# Nanobody substitutions on a helical face of FliS

A tryptophan projects from a helix of FliS, the flagellar secretion chaperone of Actinomycetota, at a site that also offers leucines and charged side chains. This surface was the target for a series of nanobody variants.

Target sequence: MSYGLAKSRYTSDAAQTVSPARLLTMLYDRVVNDLATAEEAMARKDVATTGERIGRAQEILLELHSTLDTEVWPEGESLAQLYIWIVGELMQARLKQSPQRVADCRALLEPLRDAWHEAARGTAGAPLATGIDGAA

Starting nanobody: QWQLVESGGGLVQAGGSLRLSCTASGFTVSDYIMAWYRQTAGNEREWVAFITRAGSTYYAKSVKGRFTISRDNAKNTVYLQMNSLKPEDTAVYYCATLRGAPWPGTADHWGQGTPVTVSS

Backbone model:
Amino acid sequence: MSYGLAKSRYTSDAAQTVSPARLLTMLYDRVVNDLATAEEAMARKDVATTGERIGRAQEILLELHSTLDTEVWPEGESLAQLYIWIVGELMQARLKQSPQRVADCRALLEPLRDAWHEAARGTAGAPLATGIDGAA
Amino acid sequence: QWQLVESGGGLVQAGGSLRLSCTASGFTVSDYIMAWYRQTAGNEREWVAFITRAGSTYYAKSVKGRFTISRDNAKNTVYLQMNSLKPEDTAVYYCATLRGAPWPGTADHWGQGTPVTVSS
Repeated sequence: MSYGLAKSRYTSDAAQTVSPARLLTMLYDRVVNDLATAEEAMARKDVATTGERIGRAQEILLELHSTLDTEVWPEGESLAQLYIWIVGELMQARLKQSPQRVADCRALLEPLRDAWHEAARGTAGAPLATGIDGAA
Repeated sequence: QWQLVESGGGLVQAGGSLRLSCTASGFTVSDYIMAWYRQTAGNEREWVAFITRAGSTYYAKSVKGRFTISRDNAKNTVYLQMNSLKPEDTAVYYCATLRGAPWPGTADHWGQGTPVTVSS
């Protein structure tokens, strides 16, 4: 997996000093945690918490989508499309009051969250091949 | 013991249709996100489609509108209906359980594959 390329795809400008891998891990942790909270809240019919947490998760996914440079990272196009699909699936989860749809979205994202954490701990080289974000 | 057995592959002319089947034993397909992948010689397996536990479906751009994934829980079987087949669809098709985003390393259990050849 070429996480070095993934880091460069989220960096906005040449003067940027913040690690893209660190930013990605923070954003993914928030999304996964918000979906877990929303899943539980939906099961107990807590409409306010469900709406708040799904809304925040959707906003973060749209931000990830908008900042992803798919021209430099070929696998990124598939990831960008998945973000949009999950945003729509979460809307369906609210409309159908389906905690299982929320859980499915979380299950698709959790291994990516874990892969970004691995990349954040690694050196400048690529992590061992795991199949997450497949090698270019 | 967990097994996935693919069937329904074969030779078909461009524009034709095939339906692939994937029958599971040792586990219940509706407990997992199930996926189809395909592989051409010398290349990594590529994702084709998945169906979530809730029944939602998602397709790779190259097959969207032509392929349909479905599930029959009574038969513990996942299907891939492939219409308007093109020569570039020629590959060995694999059924898998999916543990995350649709990348090869996120599949846990694989079948042995069923070959599909689309002639021009």

Nothing here was measured; every structure and every effect on binding is a prediction. Numbering is sequential along each chain and follows no antibody scheme.

In the starting model, the binder's CDR2 met that tryptophan, target Trp85, through Phe50, Ser56, Thr57 and Tyr58, while binder Thr52, Arg53 and Ala54 gathered around target Asp104. Binder Ile33 in CDR1 and Ala101 in CDR3 contacted target Leu108. All substitutions below were in the binder, and each variant was compared with the template, meaning the best design up to that point.

## 1. Arg99Ile

Consider Arg99Ile, which was predicted to worsen binding greatly. Arg99 in CDR3 had only grazed target Pro111, yet with isoleucine the nanobody could not be placed reliably on the target. So faint a contact did not explain the loss.

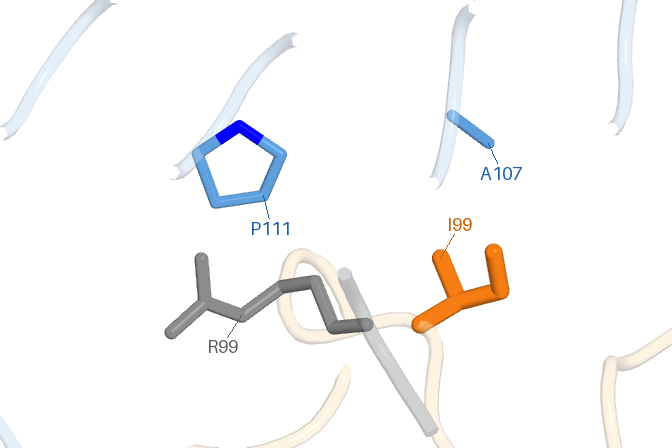
Arg99Ile laid onto the template's pose, with the old side chain gray, the new one orange, and target Ala107 and Pro111 blue. Dashes in these pictures mark polar contacts in a single prediction; only those that persist from model to model count as bonds in the text.

## 2. Ala101Gly

Taken alone, the Ala101Gly variant was expected to bind more tightly than the template. Ala101 had made a backbone-to-backbone hydrogen bond with target Leu108 and rested against target Leu112, whereas glycine only brushed target Leu82 and Leu108. These contacts did not account for the gain, though removing the methyl group may have let CDR3 settle with less strain. This variant became the template.

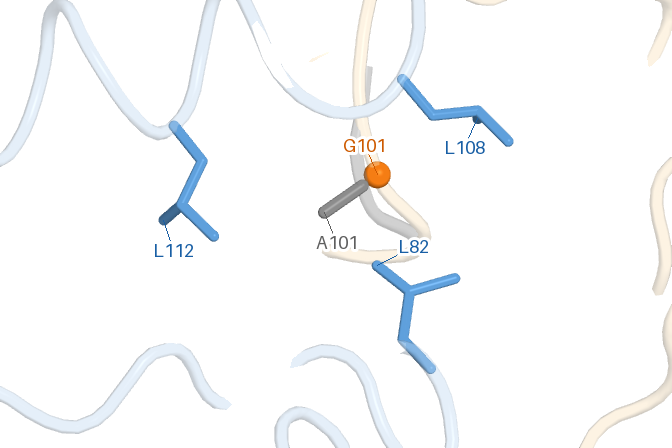
Ala101Gly beside target Leu82, Leu108 and Leu112.

## 3. Ser56Thr

The computed expectation was that Ser56Thr weakened binding sharply. Ser56 in CDR2 had lain against target Trp85 and hydrogen-bonded to target Glu89 and Arg101. Threonine kept only Glu89 as a partner. The pose shifted, and binder Arg53, Ala54 and Trp103 lost their packing against target Gln100, Arg101 and Leu79, respectively. The added methyl group probably fitted poorly in this close polar arrangement.

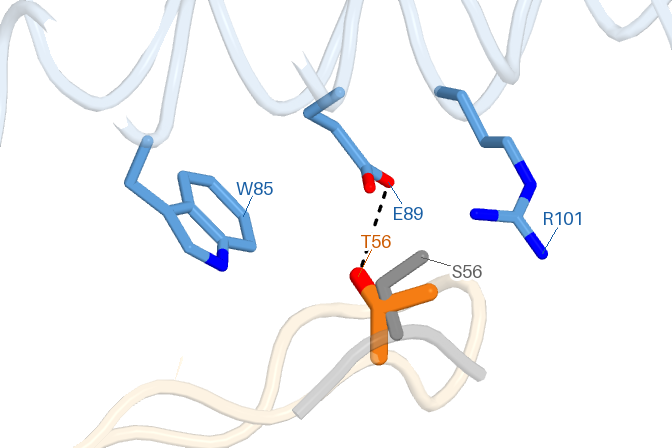
Ser56Thr with target Trp85, Glu89 and Arg101.

## 4. Arg99Ser

For this binder, Arg99Ser severely hindered predicted binding. Arginine's light touch on target Pro111 gave way to a complex with no dependable pose. Since a small polar residue fared as poorly as a hydrophobic one, arginine may have mattered through its charge or its support of the loop.

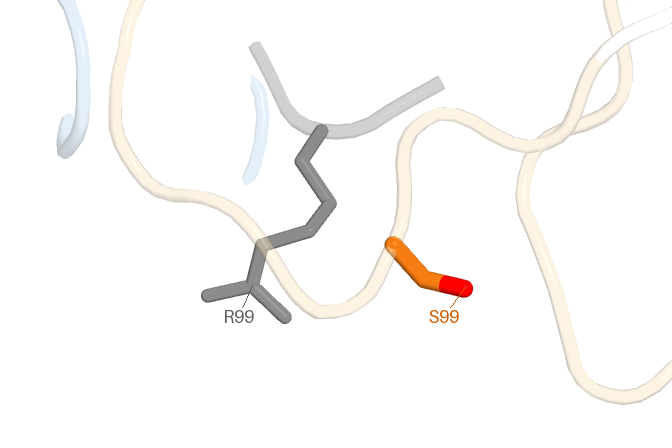
Arg99Ser laid onto the template's pose, with no target residue near enough to be drawn.

## 5. Leu98Trp + Pro104Thr

Consider Leu98Trp + Pro104Thr, which made modelled binding much worse. In the template's CDR3, Leu98 had just reached target Leu108, and Pro104 had no consistent target partner. The variant found no convincing pose. Either the bulky indole or the loss of proline's rigidity could have disturbed the loop, but their effects could not be separated.

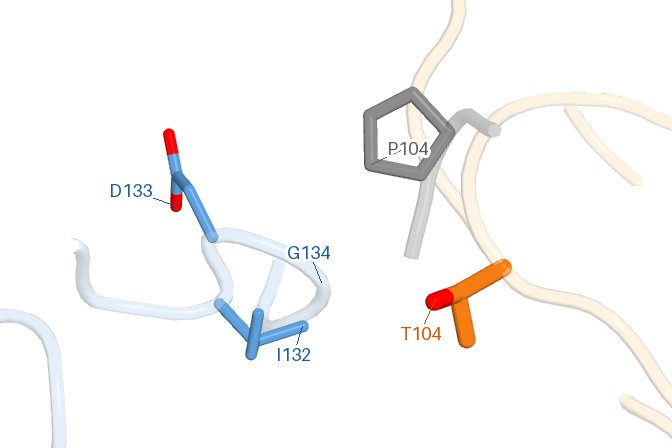
Pro104Thr laid onto the template's pose, near target Ile132, Asp133 and Gly134.

## 6. Arg53Asp

Taken alone, the Arg53Asp variant was predicted to bind far less tightly than the template. Arg53 in CDR2 had leaned on target Gln100 and engaged target Asp104 through a salt bridge and a backbone hydrogen bond. With aspartate, no trustworthy pose emerged. The charge reversal presumably replaced attraction to Asp104 with repulsion between carboxylates.

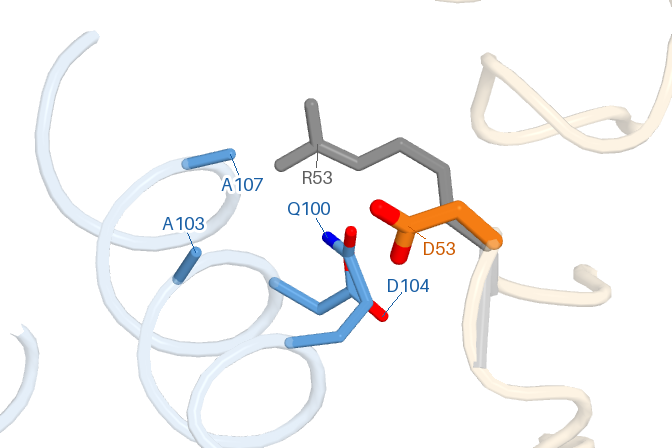
Arg53Asp laid onto the template's pose, with target Gln100, Ala103, Asp104 and Ala107.

## 7. Trp103Leu + Thr106Phe

The prediction was that Trp103Leu + Thr106Phe strengthened binding. Trp103 in CDR3 had covered target Leu79, Leu82 and Leu112, while the smaller leucine only skimmed target Glu75, Ser78 and Leu128. Thr106 had lacked a stable contact, but phenylalanine nestled against target Pro111, Leu112, Ala115 and Leu128. Elsewhere, binder Tyr58 gained a hydrogen bond to the backbone of target Gln81, and binder Arg53 lost its packing against target Gln100.

Burying an aromatic ring on a nonpolar patch was a plausible source of the gain, although neither substitution was tested alone. Both were carried into the new template.

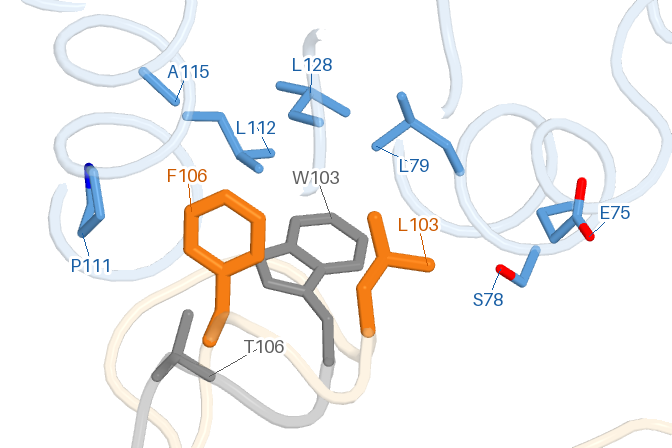
Trp103Leu + Thr106Phe among target Glu75, Ser78, Leu79, Pro111, Leu112, Ala115 and Leu128.

## 8. Gly100Ala

For this binder, Gly100Ala was computed to hinder binding greatly. Gly100 in CDR3 had made glancing contact with target Ala107, Leu108 and Pro111, and the alanine variant could not be positioned with confidence. There may have been no room for a methyl group, or the loop may have needed backbone angles that favor glycine.

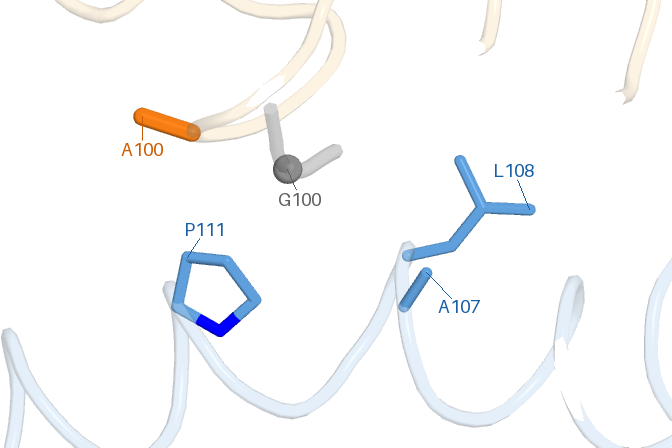
Gly100Ala laid onto the template's pose, beside target Ala107, Leu108 and Pro111.

## 9. Arg99Tyr

Consider Arg99Tyr, which was expected to worsen binding severely. Arg99 had lightly touched target Ala107 and Pro111 in this template, and tyrosine left the pose unresolved. The contacts again offered little explanation, but bulk alone apparently could not stand in for arginine.

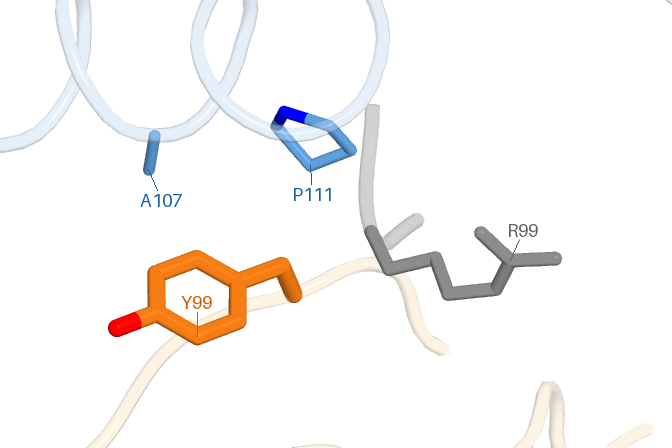
Arg99Tyr laid onto the template's pose, near target Ala107 and Pro111.

## 10. Leu98Tyr

Taken alone, the Leu98Tyr variant was modelled as binding much more weakly than the template. Leucine had made only marginal contact with target Leu108, and the tyrosine variant had no reliable pose. Together with the earlier tryptophan-containing variant, this suggested that a large ring here disturbed the base of CDR3.

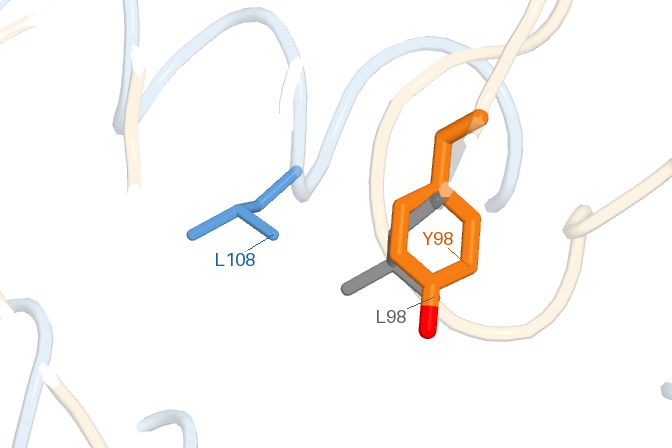
Leu98Tyr laid onto the template's pose, beside target Leu108.

## 11. Leu103His

The computed expectation was that Leu103His weakened binding greatly. Leucine had grazed target Glu75, Ser78 and Leu128, whereas histidine just reached target Ile132. The pose moved, and binder Pro102 came away from target Leu82. A more polar side chain may have changed how the loop lay on the target's leucines.

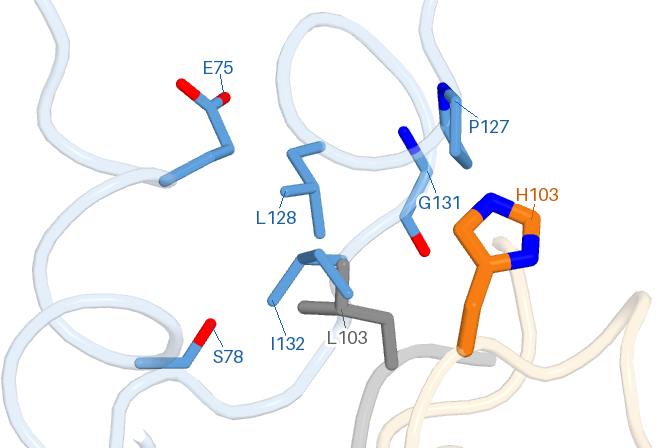
Leu103His with target Glu75, Ser78, Leu128 and Ile132.

## 12. Tyr58Gly

For this binder, Tyr58Gly helped predicted binding. Tyr58 in CDR2 had pressed against target Gln81 and Trp85 and hydrogen-bonded to the Gln81 backbone, while glycine scarcely met Trp85. However, binder Thr52 now packed against target Trp85 and binder Arg53 against target Asp104, and framework Lys61 gained a backbone hydrogen bond to target Gln81. Binder Ala54 lost its packing against target Arg101.

Removing the ring may have let its neighbors sit closer, outweighing the contacts given up. This variant became the template.

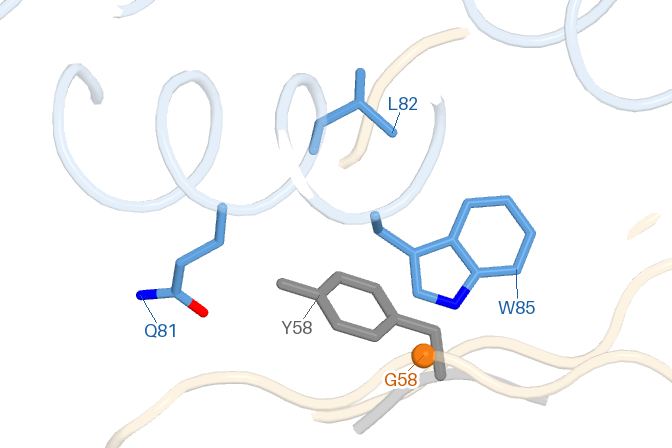
Tyr58Gly with target Gln81, Leu82 and Trp85.

## 13. Arg53Tyr

Consider Arg53Tyr, which made predicted binding far worse. Arg53 had held target Asp104 through packing, a backbone hydrogen bond and a salt bridge, and the variant yielded no credible pose. Tyrosine can donate a hydrogen bond but carries no positive charge, which was probably what this position needed.

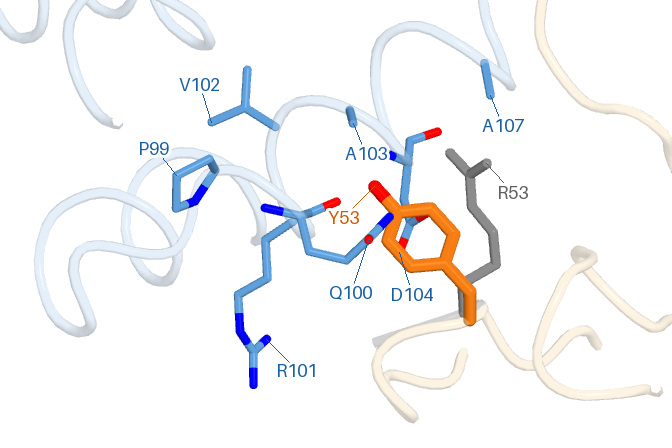
Arg53Tyr laid onto the template's pose, near target Gln100, Arg101, Asp104 and Ala107.

## 14. Ile33Ser + Gly101Tyr

Taken as a whole, the Ile33Ser + Gly101Tyr variant was expected to bind far less tightly than the template. Serine gave up the packing of Ile33 against target Leu108. Gly101 by now made a backbone-to-backbone hydrogen bond with that leucine, and tyrosine kept it. The ring also lay against target Ser78, Leu79, Leu82 and Leu112 and hydrogen-bonded to the backbone of Ser78 and Leu79.

Meanwhile, binder Phe50, Arg53 and Phe106 lost packing against target Leu82, Asp104 and Ala115, respectively. The new contacts apparently did not repay the losses, though neither substitution could be blamed alone.

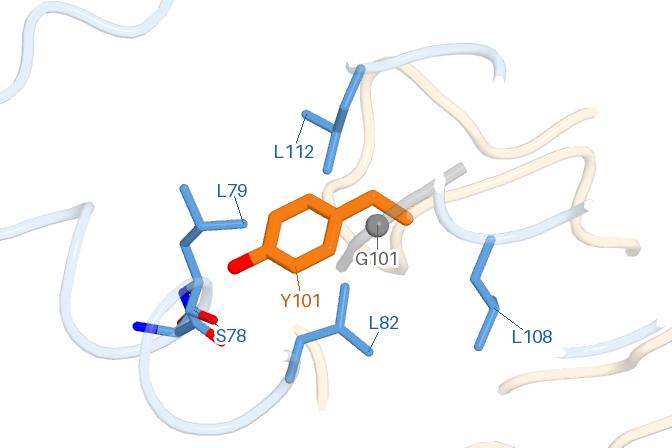
Gly101Tyr among target Ser78, Leu79, Leu82, Leu108 and Leu112.

## 15. Arg53Ile

The prediction was that Arg53Ile weakened binding severely. Isoleucine kept none of arginine's interactions with target Asp104 and found no lasting partner. As the pose shifted, binder Phe50 left target Leu82 and Leu108, and binder Lys61 lost its hydrogen bond to target Gln81. The acidic, aromatic and aliphatic replacements all pointed to the salt bridge as a likely anchor.

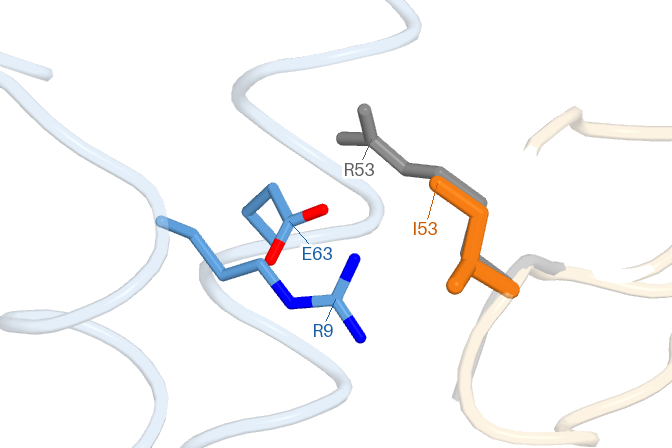
Arg53Ile with the template binder laid onto the new pose, near target Arg9 and Glu63.

## 16. Gly101Asp

For this binder, Gly101Asp greatly hindered modelled binding. Glycine had hydrogen-bonded to the backbone of target Leu108, whereas aspartate gave no well-defined complex. A carboxylate is costly to bury among leucines, and the results with alanine and tyrosine were also consistent with a preference for no side chain here.

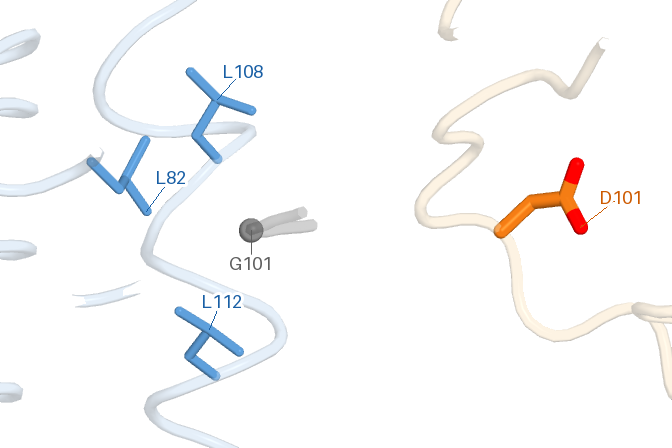
Gly101Asp laid onto the template's pose, with target Leu82, Leu108 and Leu112.

## 17. Ser56Asp

Consider Ser56Asp, which was computed to worsen binding sharply. Serine had hydrogen-bonded to both target Glu89 and target Arg101. Aspartate stayed against target Trp85 and formed a salt bridge with Arg101, but it also pressed its negative charge close to Glu89. Binder Arg53 lost its backbone hydrogen bond to target Asp104. Repulsion and extra bulk probably outweighed the new ion pair.

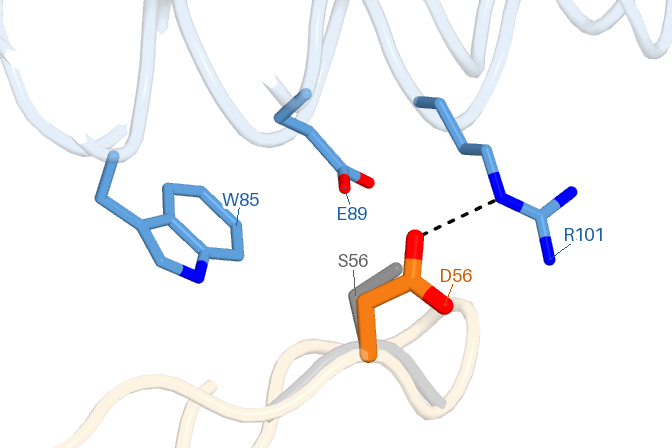
Ser56Asp with target Trp85, Glu89 and Arg101.

## 18. Leu103Arg

Taken alone, the Leu103Arg variant was predicted to bind much less tightly than the template. In this template, Leu103 had rested against target Glu75 and Leu79. Arginine kept only the Glu75 contact, without forming a salt bridge, and binder Phe106 lost its packing against target Ala115. As with histidine, a polar residue seemed a poor replacement for leucine.

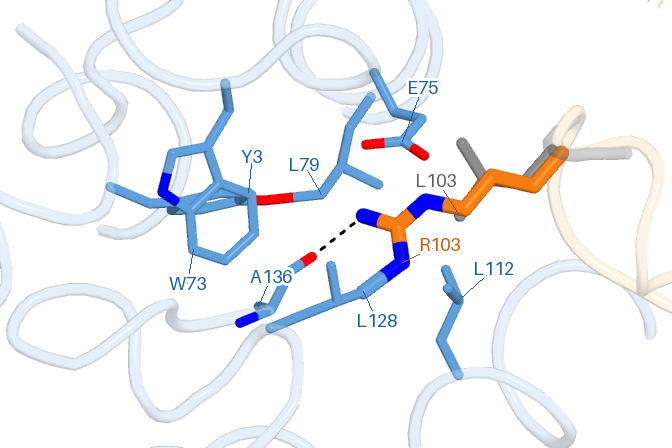
Leu103Arg with target Trp73, Glu75, Leu79, Leu112 and Leu128.

## What FliS asks of a binder

The best design was variant 12, carrying Tyr58Gly + Ala101Gly + Trp103Leu + Thr106Phe. Its predicted binding was far better than that of the starting nanobody, and its interface was modelled with confidence.

Final nanobody: QWQLVESGGGLVQAGGSLRLSCTASGFTVSDYIMAWYRQTAGNEREWVAFITRAGSTGYAKSVKGRFTISRDNAKNTVYLQMNSLKPEDTAVYYCATLRGGPLPGFADHWGQGTPVTVSS

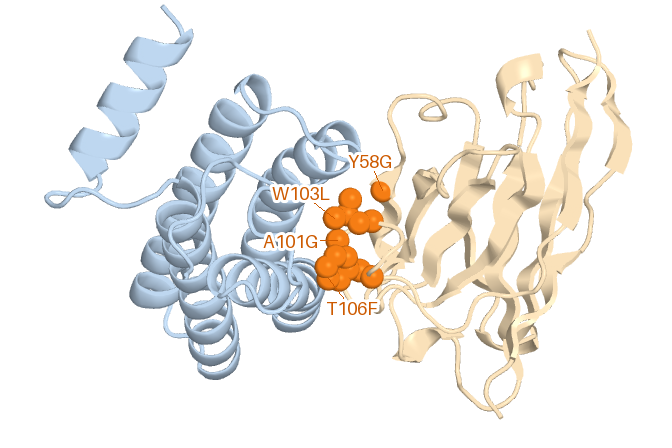
The whole final complex, with the target pale blue, the binder pale orange, and side chains that differ from the start as orange spheres.

On the polar side of the site, the predictions favored binder Arg53 paired with target Asp104, supported by hydrogen bonds from binder Thr52 and Ala54. They favored the small, neutral hydroxyl of binder Ser56 between target Glu89 and Arg101. Target Trp85 was held by binder Phe50, Thr52, Ser56 and Thr57, with glycine preferred to tyrosine at binder position 58.

On the nonpolar side, binder Ile33 and Phe50 covered target Leu108, whose backbone paired with binder Gly101, and binder Pro102 lay against target Leu82. The predictions favored glycines at binder positions 100 and 101, along with the hydrophobic combination of binder Leu103 by target Leu79 and binder Phe106 on target Pro111, Leu112 and Ala115.

In the binder, they disfavored losing the positive charge at 53, branching or negative charge at 56, side chains at 100 or 101, and histidine or arginine at 103. They also argued against aromatic rings at 98 and against replacing Arg99, even though both positions hardly met the target.